# Varying a nanobody against a DUF1659 protein

The target is a DUF1659 domain-containing protein from Fictibacillus.

Target sequence: MASISLMGSDLRLVFDAGMKGEKQIFKSKNLPHIKTTASPQQLVDTANAIASLQKLPLFSVERNDTNSILA

Starting nanobody, numbered sequentially rather than by an antibody scheme: QVQLQESGGGLVQPGGSLRLSCSASGSTDSINAMGWYRQALGKQRELVANIGRAGYTRYIDSVKGRFTISRDNAKNMVYLQMNSLKPEDTAVYFCNAMRFIGFGDIETEDYWGQGTQVTVSS

Folding the sequences together gives this model.
């Protein structure tokens, strides 16, 4: 039977970098190689801690997962 | 492609309240933020408020404490509760949705509604 296995995760933080005319501008930071066992709460706590060390407001937190498909 | 439909605009006296609603349809799974812009006669369109998928919000200073943005992700709806309205809030209000594209340097793809008129006059 086929199955799916989580192999790795990255955490992407997106920051509000203000306005250029009417367009909102964003900056991002990627944290690679996060533990695949990290809980959603651990990810949010980490994101907020990183956000507290810099001036731009945090706008979104995303987890990007890589999975293998096993036959 | 995302389609946005606004509702809730109208005529109100100063000090009154209105609630704007915007529904999103189409390819909505990829929307990262929704919000409201406004354009008064003879002025450039300006951000009023927006809210990200995780609930992070931004307001312009002139509406803080009077306007509240909220989002129902399950229904793909965004709401703007406008209290203590003033004549200077008179404008066409546009729903906006955006998605982030790219990795590293964030680019956005923006979607717009047709607008709803809000008029505040005595």

Every structure and outcome here comes from a model's prediction, not from an experiment.

## 1. Positions 56 and 106

What does Y56W + I106W do in CDR2 and CDR3?

Result: The predicted effect is negative. Originally, binder Tyr56 rests on target Leu58, Phe59 and Ser60, and binder Ile106 on target Val14, Phe26 and Ser28. With two tryptophans, no reliable binding pose emerges. Either may be too bulky for its site.

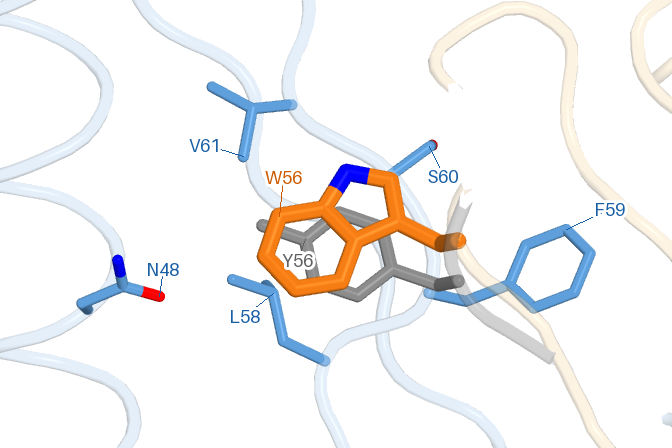
Y56W near target Leu58, Phe59 and Ser60, with the old side chain gray, the new one orange and target residues blue. Here and below, any dashes link polar atoms that lie close in one sampled model; the discussion ignores those that don't recur across predictions.

## 2. Positions 33 and 56

How does A33Y + Y56F, in CDR1 and CDR2, fare?

Result: It is expected to hurt, and the complex cannot be modelled with confidence. Binder Ala33 and Tyr56 both originally touch target Phe59. A ring at 33 could crowd that spot, but the missing hydroxyl at 56 could also matter.

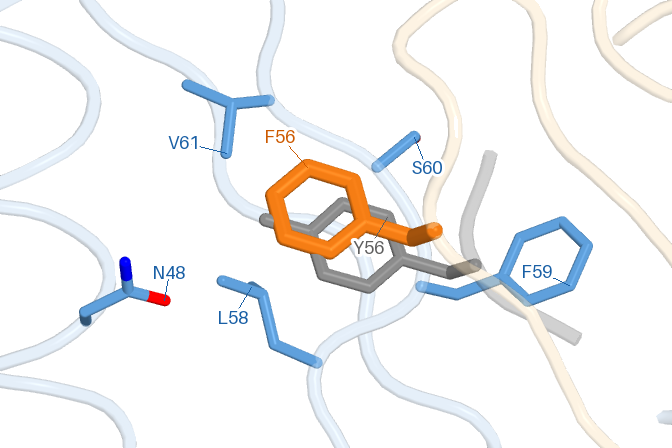
Y56F beside target Leu58, Phe59 and Ser60.

## 3. Position 100

What follows from F100N in CDR3?

Result: This substitution is predicted to impair binding. Binder Phe100 lies against target Val14, Phe26 and Phe59, and asparagine yields no dependable pose. A small polar amide is probably a poor cover for this hydrophobic patch.

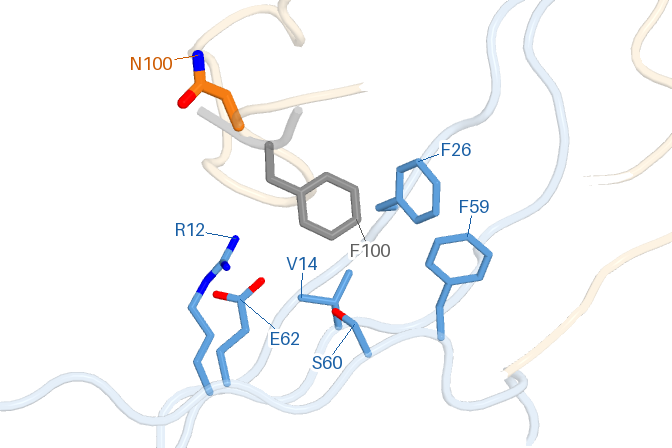
F100N among target Val14, Phe26 and Phe59.

## 4. Positions 58 and 104

What does R58K + G104I do in CDR2 and CDR3?

Result: The pair is predicted to improve binding and becomes the best design so far. Binder Lys58 keeps arginine's salt bridge to target Asp16 and its packing on Met19, and also reaches target Gln24. Binder Ile104 retains the backbone hydrogen bond to target Ser28, while binder Tyr56 slips off target Ser60. Neither substitution can be credited alone.

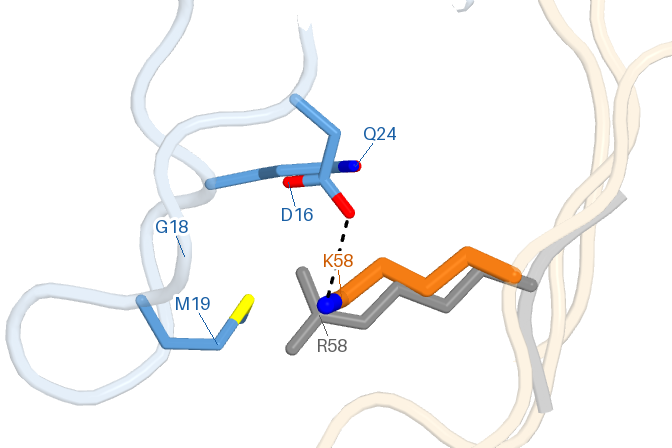
R58K with target Asp16, Met19 and Gln24.

## 5. Position 98

How does M98Q in CDR3 fare?

Result: The predicted effect is negative. Binder Met98 packs against target Phe26, whereas glutamine only grazes that ring and target Gln24. The binder's framework Tyr37 also loses hold of target Glu22. Methionine's nonpolar chain seems the better match for an aromatic neighbour.

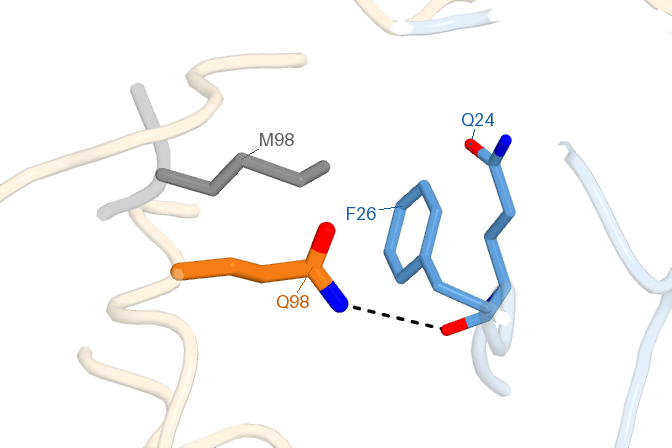
M98Q beside target Gln24 and Phe26.

## 6. Positions 98 and 106

What happens with M98Y + I106L, both in CDR3?

Result: This variant is expected to hurt. Both new side chains keep their predecessors' partners, including target Phe26. Elsewhere, binder Tyr56 regains target Ser60, but binder Tyr37 and Lys58 stop packing on target Glu22 and Met19, respectively. The altered shapes may shift how the nanobody sits.

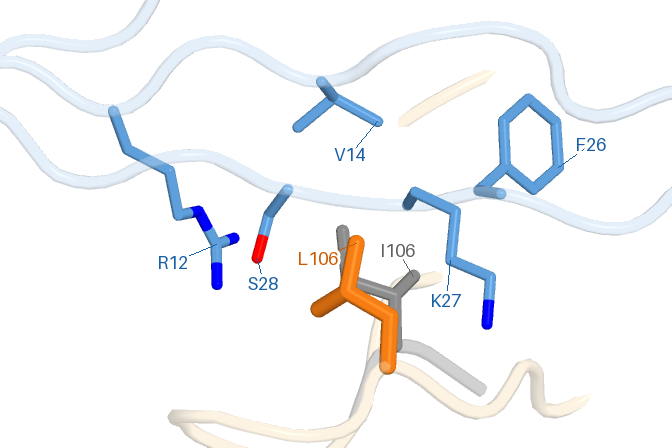
I106L against target Val14, Phe26 and Ser28.

## 7. Position 103

What does F103Y in CDR3 do?

Result: Predicted binding is essentially unchanged, so the substitution is not kept. Binder Phe103 makes a backbone hydrogen bond to target Ser28. Tyrosine adds another to target Arg12, packs on target Arg12, Asn30 and Asn64, and hydrogen-bonds to both asparagines. Extra contacts need not bring a gain, perhaps because polar groups must give up water to make them.

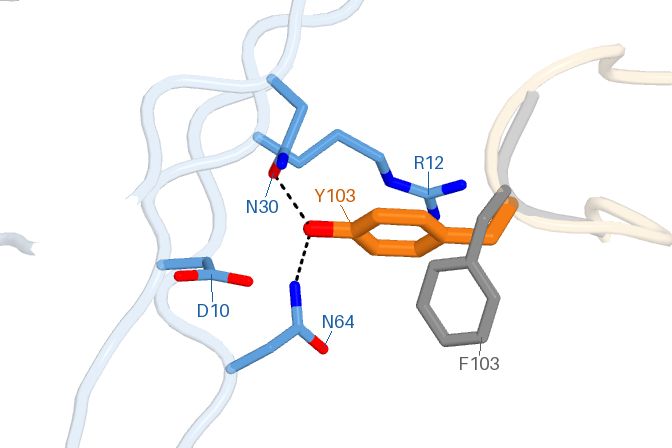
F103Y near target Arg12, Asn30 and Asn64.

## 8. Positions 102 and 108

How does G102A + T108N in CDR3 fare?

Result: The predicted effect is strongly negative, with no trustworthy pose. Before the change, binder Gly102 bonds through its backbone to target Arg12, while binder Thr108 hydrogen-bonds to target Lys23 and touches Phe26. Either substitution might disturb the loop shape these contacts need.

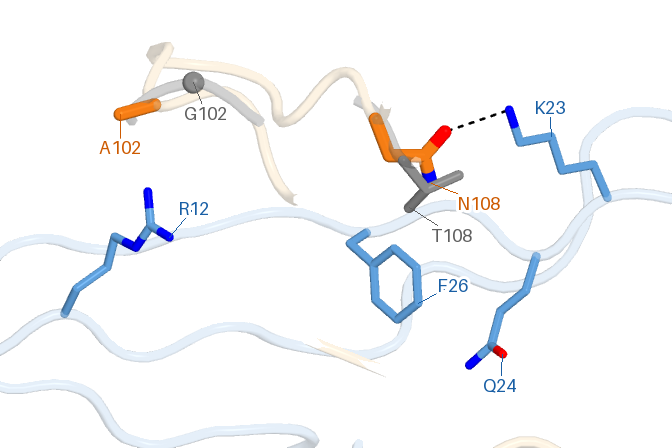
G102A + T108N with target Arg12, Lys23 and Phe26.

## 9. Position 52

What follows from G52S in CDR2?

Result: It is expected to help, and this variant is now the best design so far. Binder Gly52 hardly reaches target Phe59. Serine packs against it and hydrogen-bonds to its backbone, suggesting that a small hydroxyl side chain fills a gap and satisfies a polar group at once.

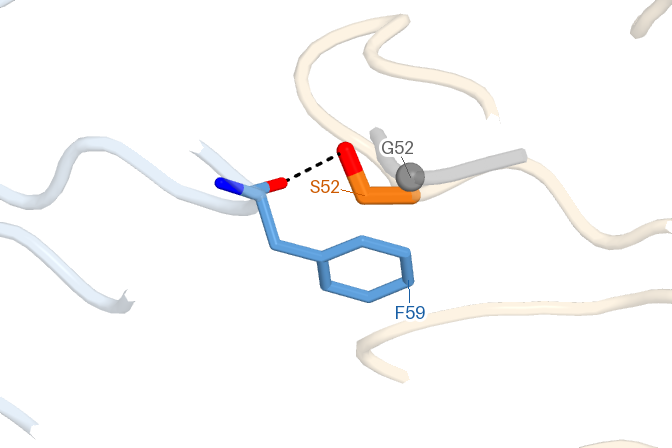
G52S beside target Phe59.

## 10. Positions 56 and 106

What does Y56N + I106L do in CDR2 and CDR3?

Result: It is predicted to impair binding severely. Binder Tyr56 spans target Leu58, Phe59 and Val61. Asparagine hydrogen-bonds to the backbone of target Leu58 but packs only on Phe59. Binder Leu106 keeps isoleucine's partners, while binder Thr108 loses its backbone bond to target Lys23. Reduced hydrophobic cover is one plausible cause.

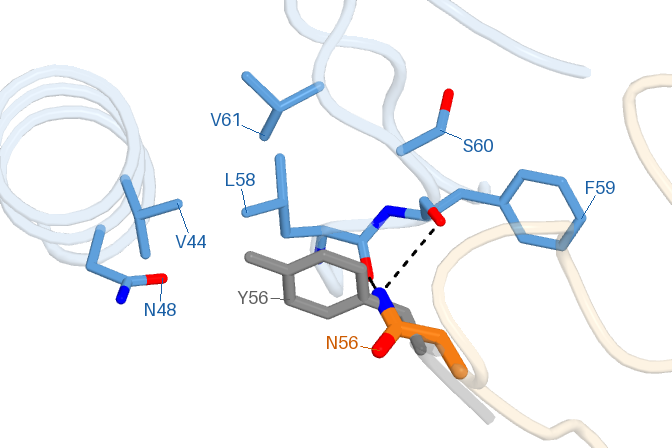
Y56N near target Leu58, Phe59 and Val61.

## 11. Positions 52 and 56

How does S52Q + Y56E in CDR2 fare?

Result: The pair is expected to hurt badly, and no convincing pose is found. Glutamine may overfill binder Ser52's place beside target Phe59, and glutamate would put a charge where binder Tyr56 covers nonpolar target side chains.

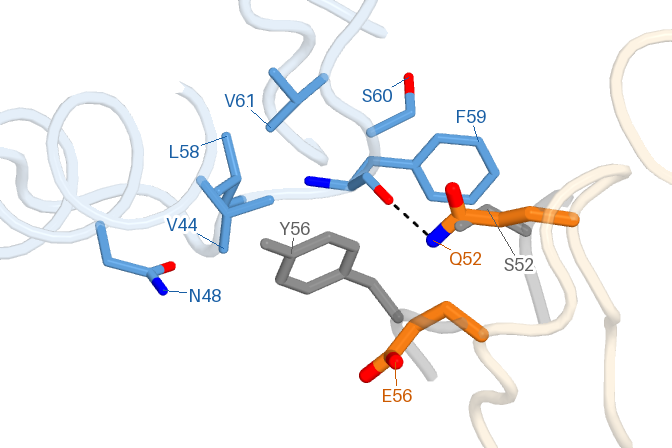
S52Q + Y56E near target Leu58, Phe59 and Val61.

## 12. Positions 100 and 103

What happens with F100W + F103Y in CDR3?

Result: The predicted effect is positive, and both substitutions join the best design so far. Binder Trp100 still covers target Val14, Phe26 and Phe59 and extends to Ser60. Binder Tyr103 again engages target Arg12, Ser28, Asn30 and Asn64, where phenylalanine has only a backbone bond to Arg12. F103Y alone was neutral earlier, which points toward the larger ring at 100, but the two may cooperate.

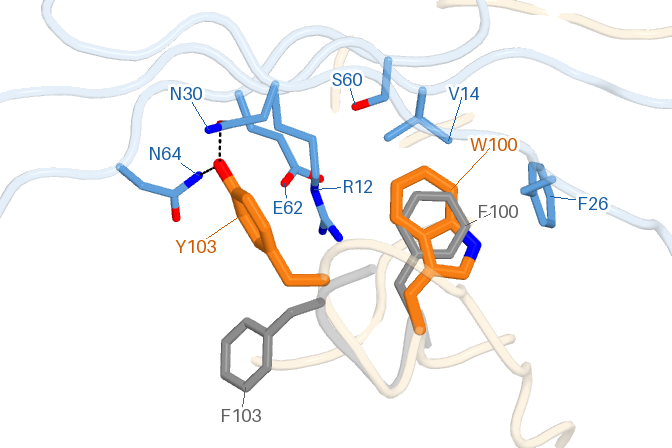
F100W + F103Y with target Val14, Phe26, Asn30, Ser60 and Asn64.

## 13. Positions 102 and 106

What does G102A + I106L do in CDR3?

Result: This variant is predicted to impair binding. Binder Ala102 loses glycine's backbone bond to target Arg12, while binder Leu106 stays on target Val14 and Phe26. Binder Tyr103 lets go of target Asn30, and binder Trp100 trades target Ser60 for a hydrogen bond to Glu62. The loop may need glycine's backbone freedom, though leucine could share the blame.

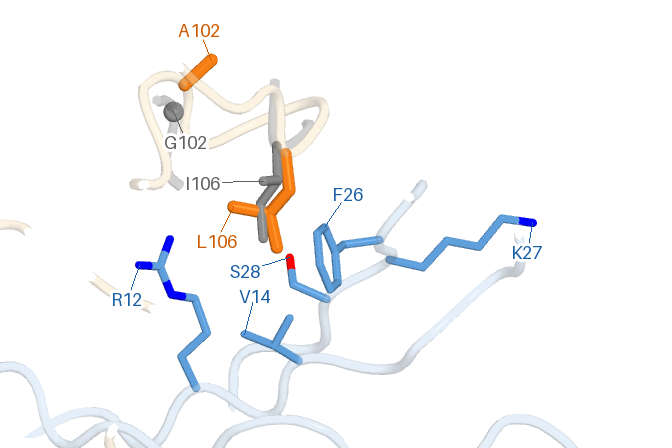
G102A + I106L with target Arg12, Val14 and Phe26.

## 14. Positions 32 and 104

How does N32L + I104F, in CDR1 and CDR3, fare?

Result: It is expected to hurt. Binder Asn32 only brushes target Glu62, whereas leucine settles on target Phe26 and Phe59, and binder Trp100 comes off Phe59 and Ser60. The two may compete for this patch. The binder also loses its backbone bonds from position 104 to target Ser28 and from Gly102 to target Arg12.

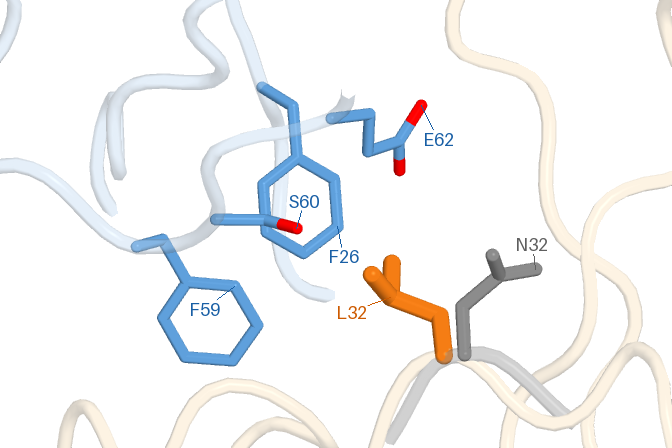
N32L near target Phe26, Phe59 and Glu62.

## 15. Positions 50 and 56

What follows from N50D + Y56L in CDR2?

Result: The predicted effect is strongly negative, and the pose becomes uncertain. Binder Asn50 hydrogen-bonds to target Gln24 and touches Phe59, so aspartate might bury a charge there. Leucine also offers less surface than binder Tyr56.

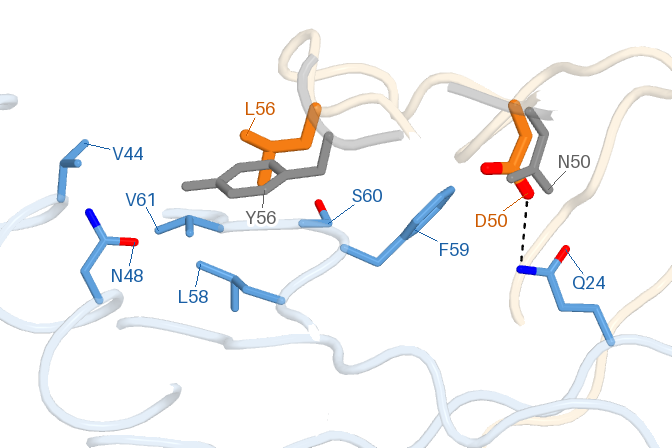
N50D + Y56L with target Gln24, Leu58 and Phe59.

## 16. Position 56

What does Y56I in CDR2 do?

Result: It is predicted to impair binding. Isoleucine keeps target Leu58 and Phe59 but misses Ser60 and Val61, which binder Tyr56 also covers. Binder Lys58 leaves target Met19, while binder Trp100 gains target Glu62. Hydrophobicity alone seems insufficient without tyrosine's shape and reach.

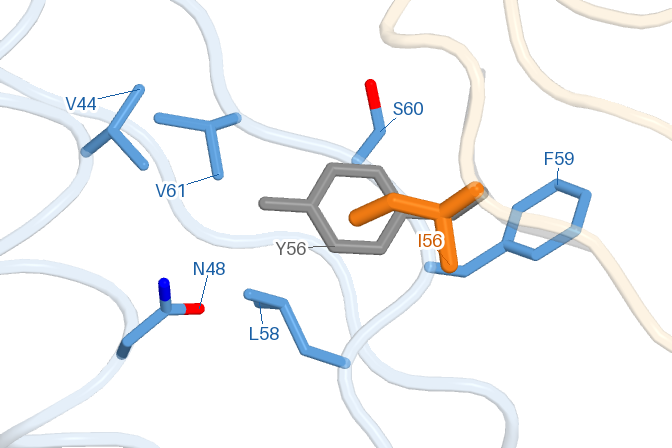
Y56I beside target Leu58, Phe59, Ser60 and Val61.

## 17. Positions 103 and 108

How does Y103F + T108Q in CDR3 fare?

Result: A large negative effect is predicted. Binder Phe103 packs on target Asp10, Arg12, Asn30 and Asn64 but makes none of tyrosine's hydrogen bonds. Binder Gln108 stays on target Phe26 without threonine's bonds to Lys23, and binder Tyr37 releases target Glu22. New contacts elsewhere apparently do not offset these polar losses.

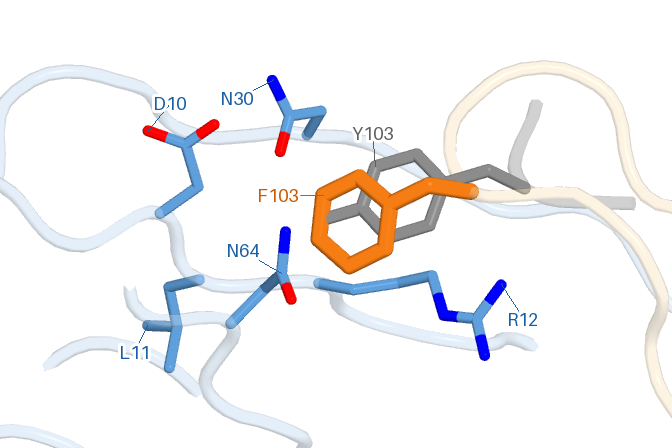
Y103F among target Asp10, Arg12, Asn30 and Asn64.

## 18. Positions 52 and 104

What happens with S52G + I104Y in CDR2 and CDR3?

Result: The pair is expected to hurt considerably. Binder Gly52 gives up serine's hold on target Phe59. Binder Tyr104 keeps the backbone bond to target Ser28 and adds packing on Asn30, but the binder's framework Tyr37 and Arg45 both lose target Glu22. Undoing G52S probably accounts for part of the decline.

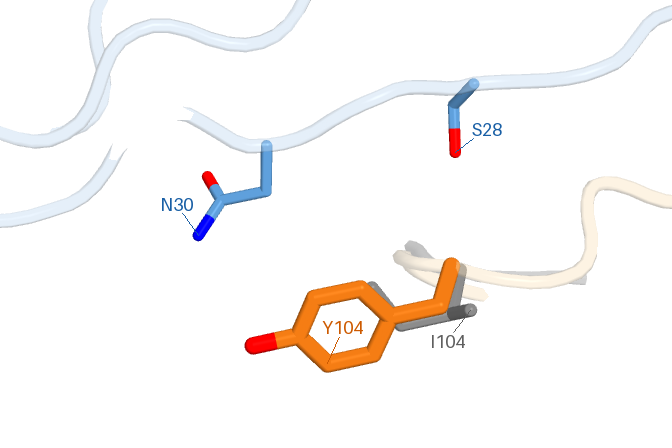
I104Y beside target Ser28 and Asn30.

## 19. Positions 50 and 56

What does N50M + Y56G do in CDR2?

Result: It is predicted to impair binding greatly. Binder Met50 packs on target Gln24, Phe26 and Phe59 but lacks asparagine's hydrogen bond to Gln24. Binder Gly56 abandons nearly all of tyrosine's contacts, and binder Ser52 loses its bond to the backbone of target Phe59. Together the substitutions seem to loosen CDR2's grip.

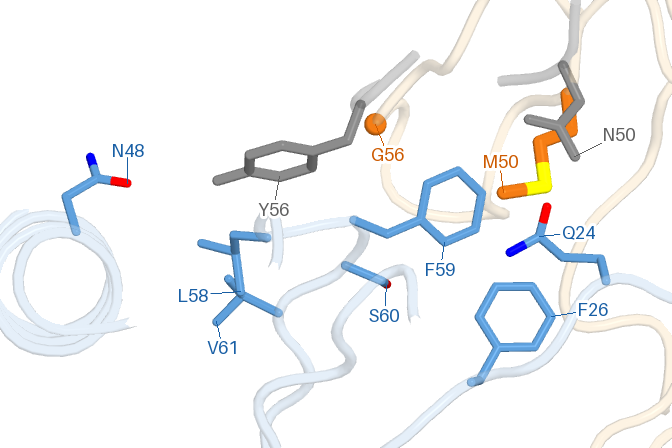
N50M + Y56G with target Gln24, Phe26, Leu58 and Phe59.

## What the predictions favor

The best design overall is variant 12, carrying G52S + R58K + F100W + F103Y + G104I. Its interface is modelled with confidence, and it is predicted to bind far better than the starting nanobody.

Final sequence: QVQLQESGGGLVQPGGSLRLSCSASGSTDSINAMGWYRQALGKQRELVANISRAGYTKYIDSVKGRFTISRDNAKNMVYLQMNSLKPEDTAVYFCNAMRWIGYIDIETEDYWGQGTQVTVSS

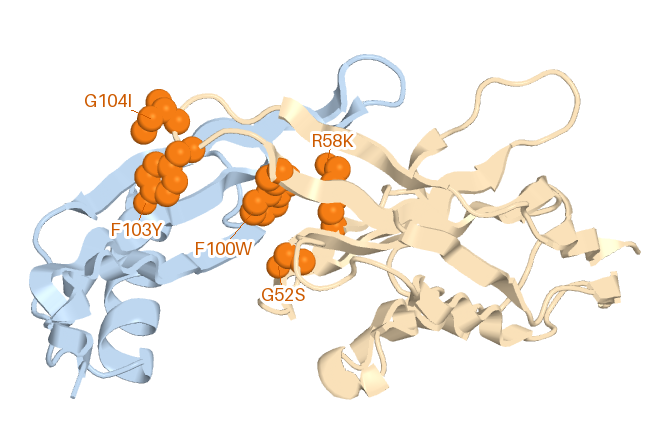
The final complex, with the target pale blue, the binder pale orange and side chains that differ from the start as orange spheres.

The predictions favor covering target Val14, Phe26 and Phe59 with a large aromatic at binder position 100, flanked by nonpolar Met98 and Ile106. Along target residues 58 to 61, they favor the binder's small, hydrogen-bonding Ser52 and broad Tyr56. Every variant replacing that tyrosine fares worse, although only Y56I tests it alone.

Polar contacts surround this core. The binder's backbone at 102 to 104 bonds to target Arg12 and Ser28, with Tyr103 reaching target Asn30 and Asn64. Binder Asn50 bonds to target Gln24, and binder Tyr37 and Thr108 to target Glu22 and Lys23. Binder Arg45, Lys58 and Asp110 supply opposite charges for target Glu22, Asp16 and Lys23, respectively.

The predictions argue against polar amides at binder positions 98 and 100, and against shrinking Tyr56. On the weaker evidence of paired substitutions, they also discourage added bulk at 33, 52 or 102, aromatics at 104, and replacing Asn50, Ile106 or Thr108.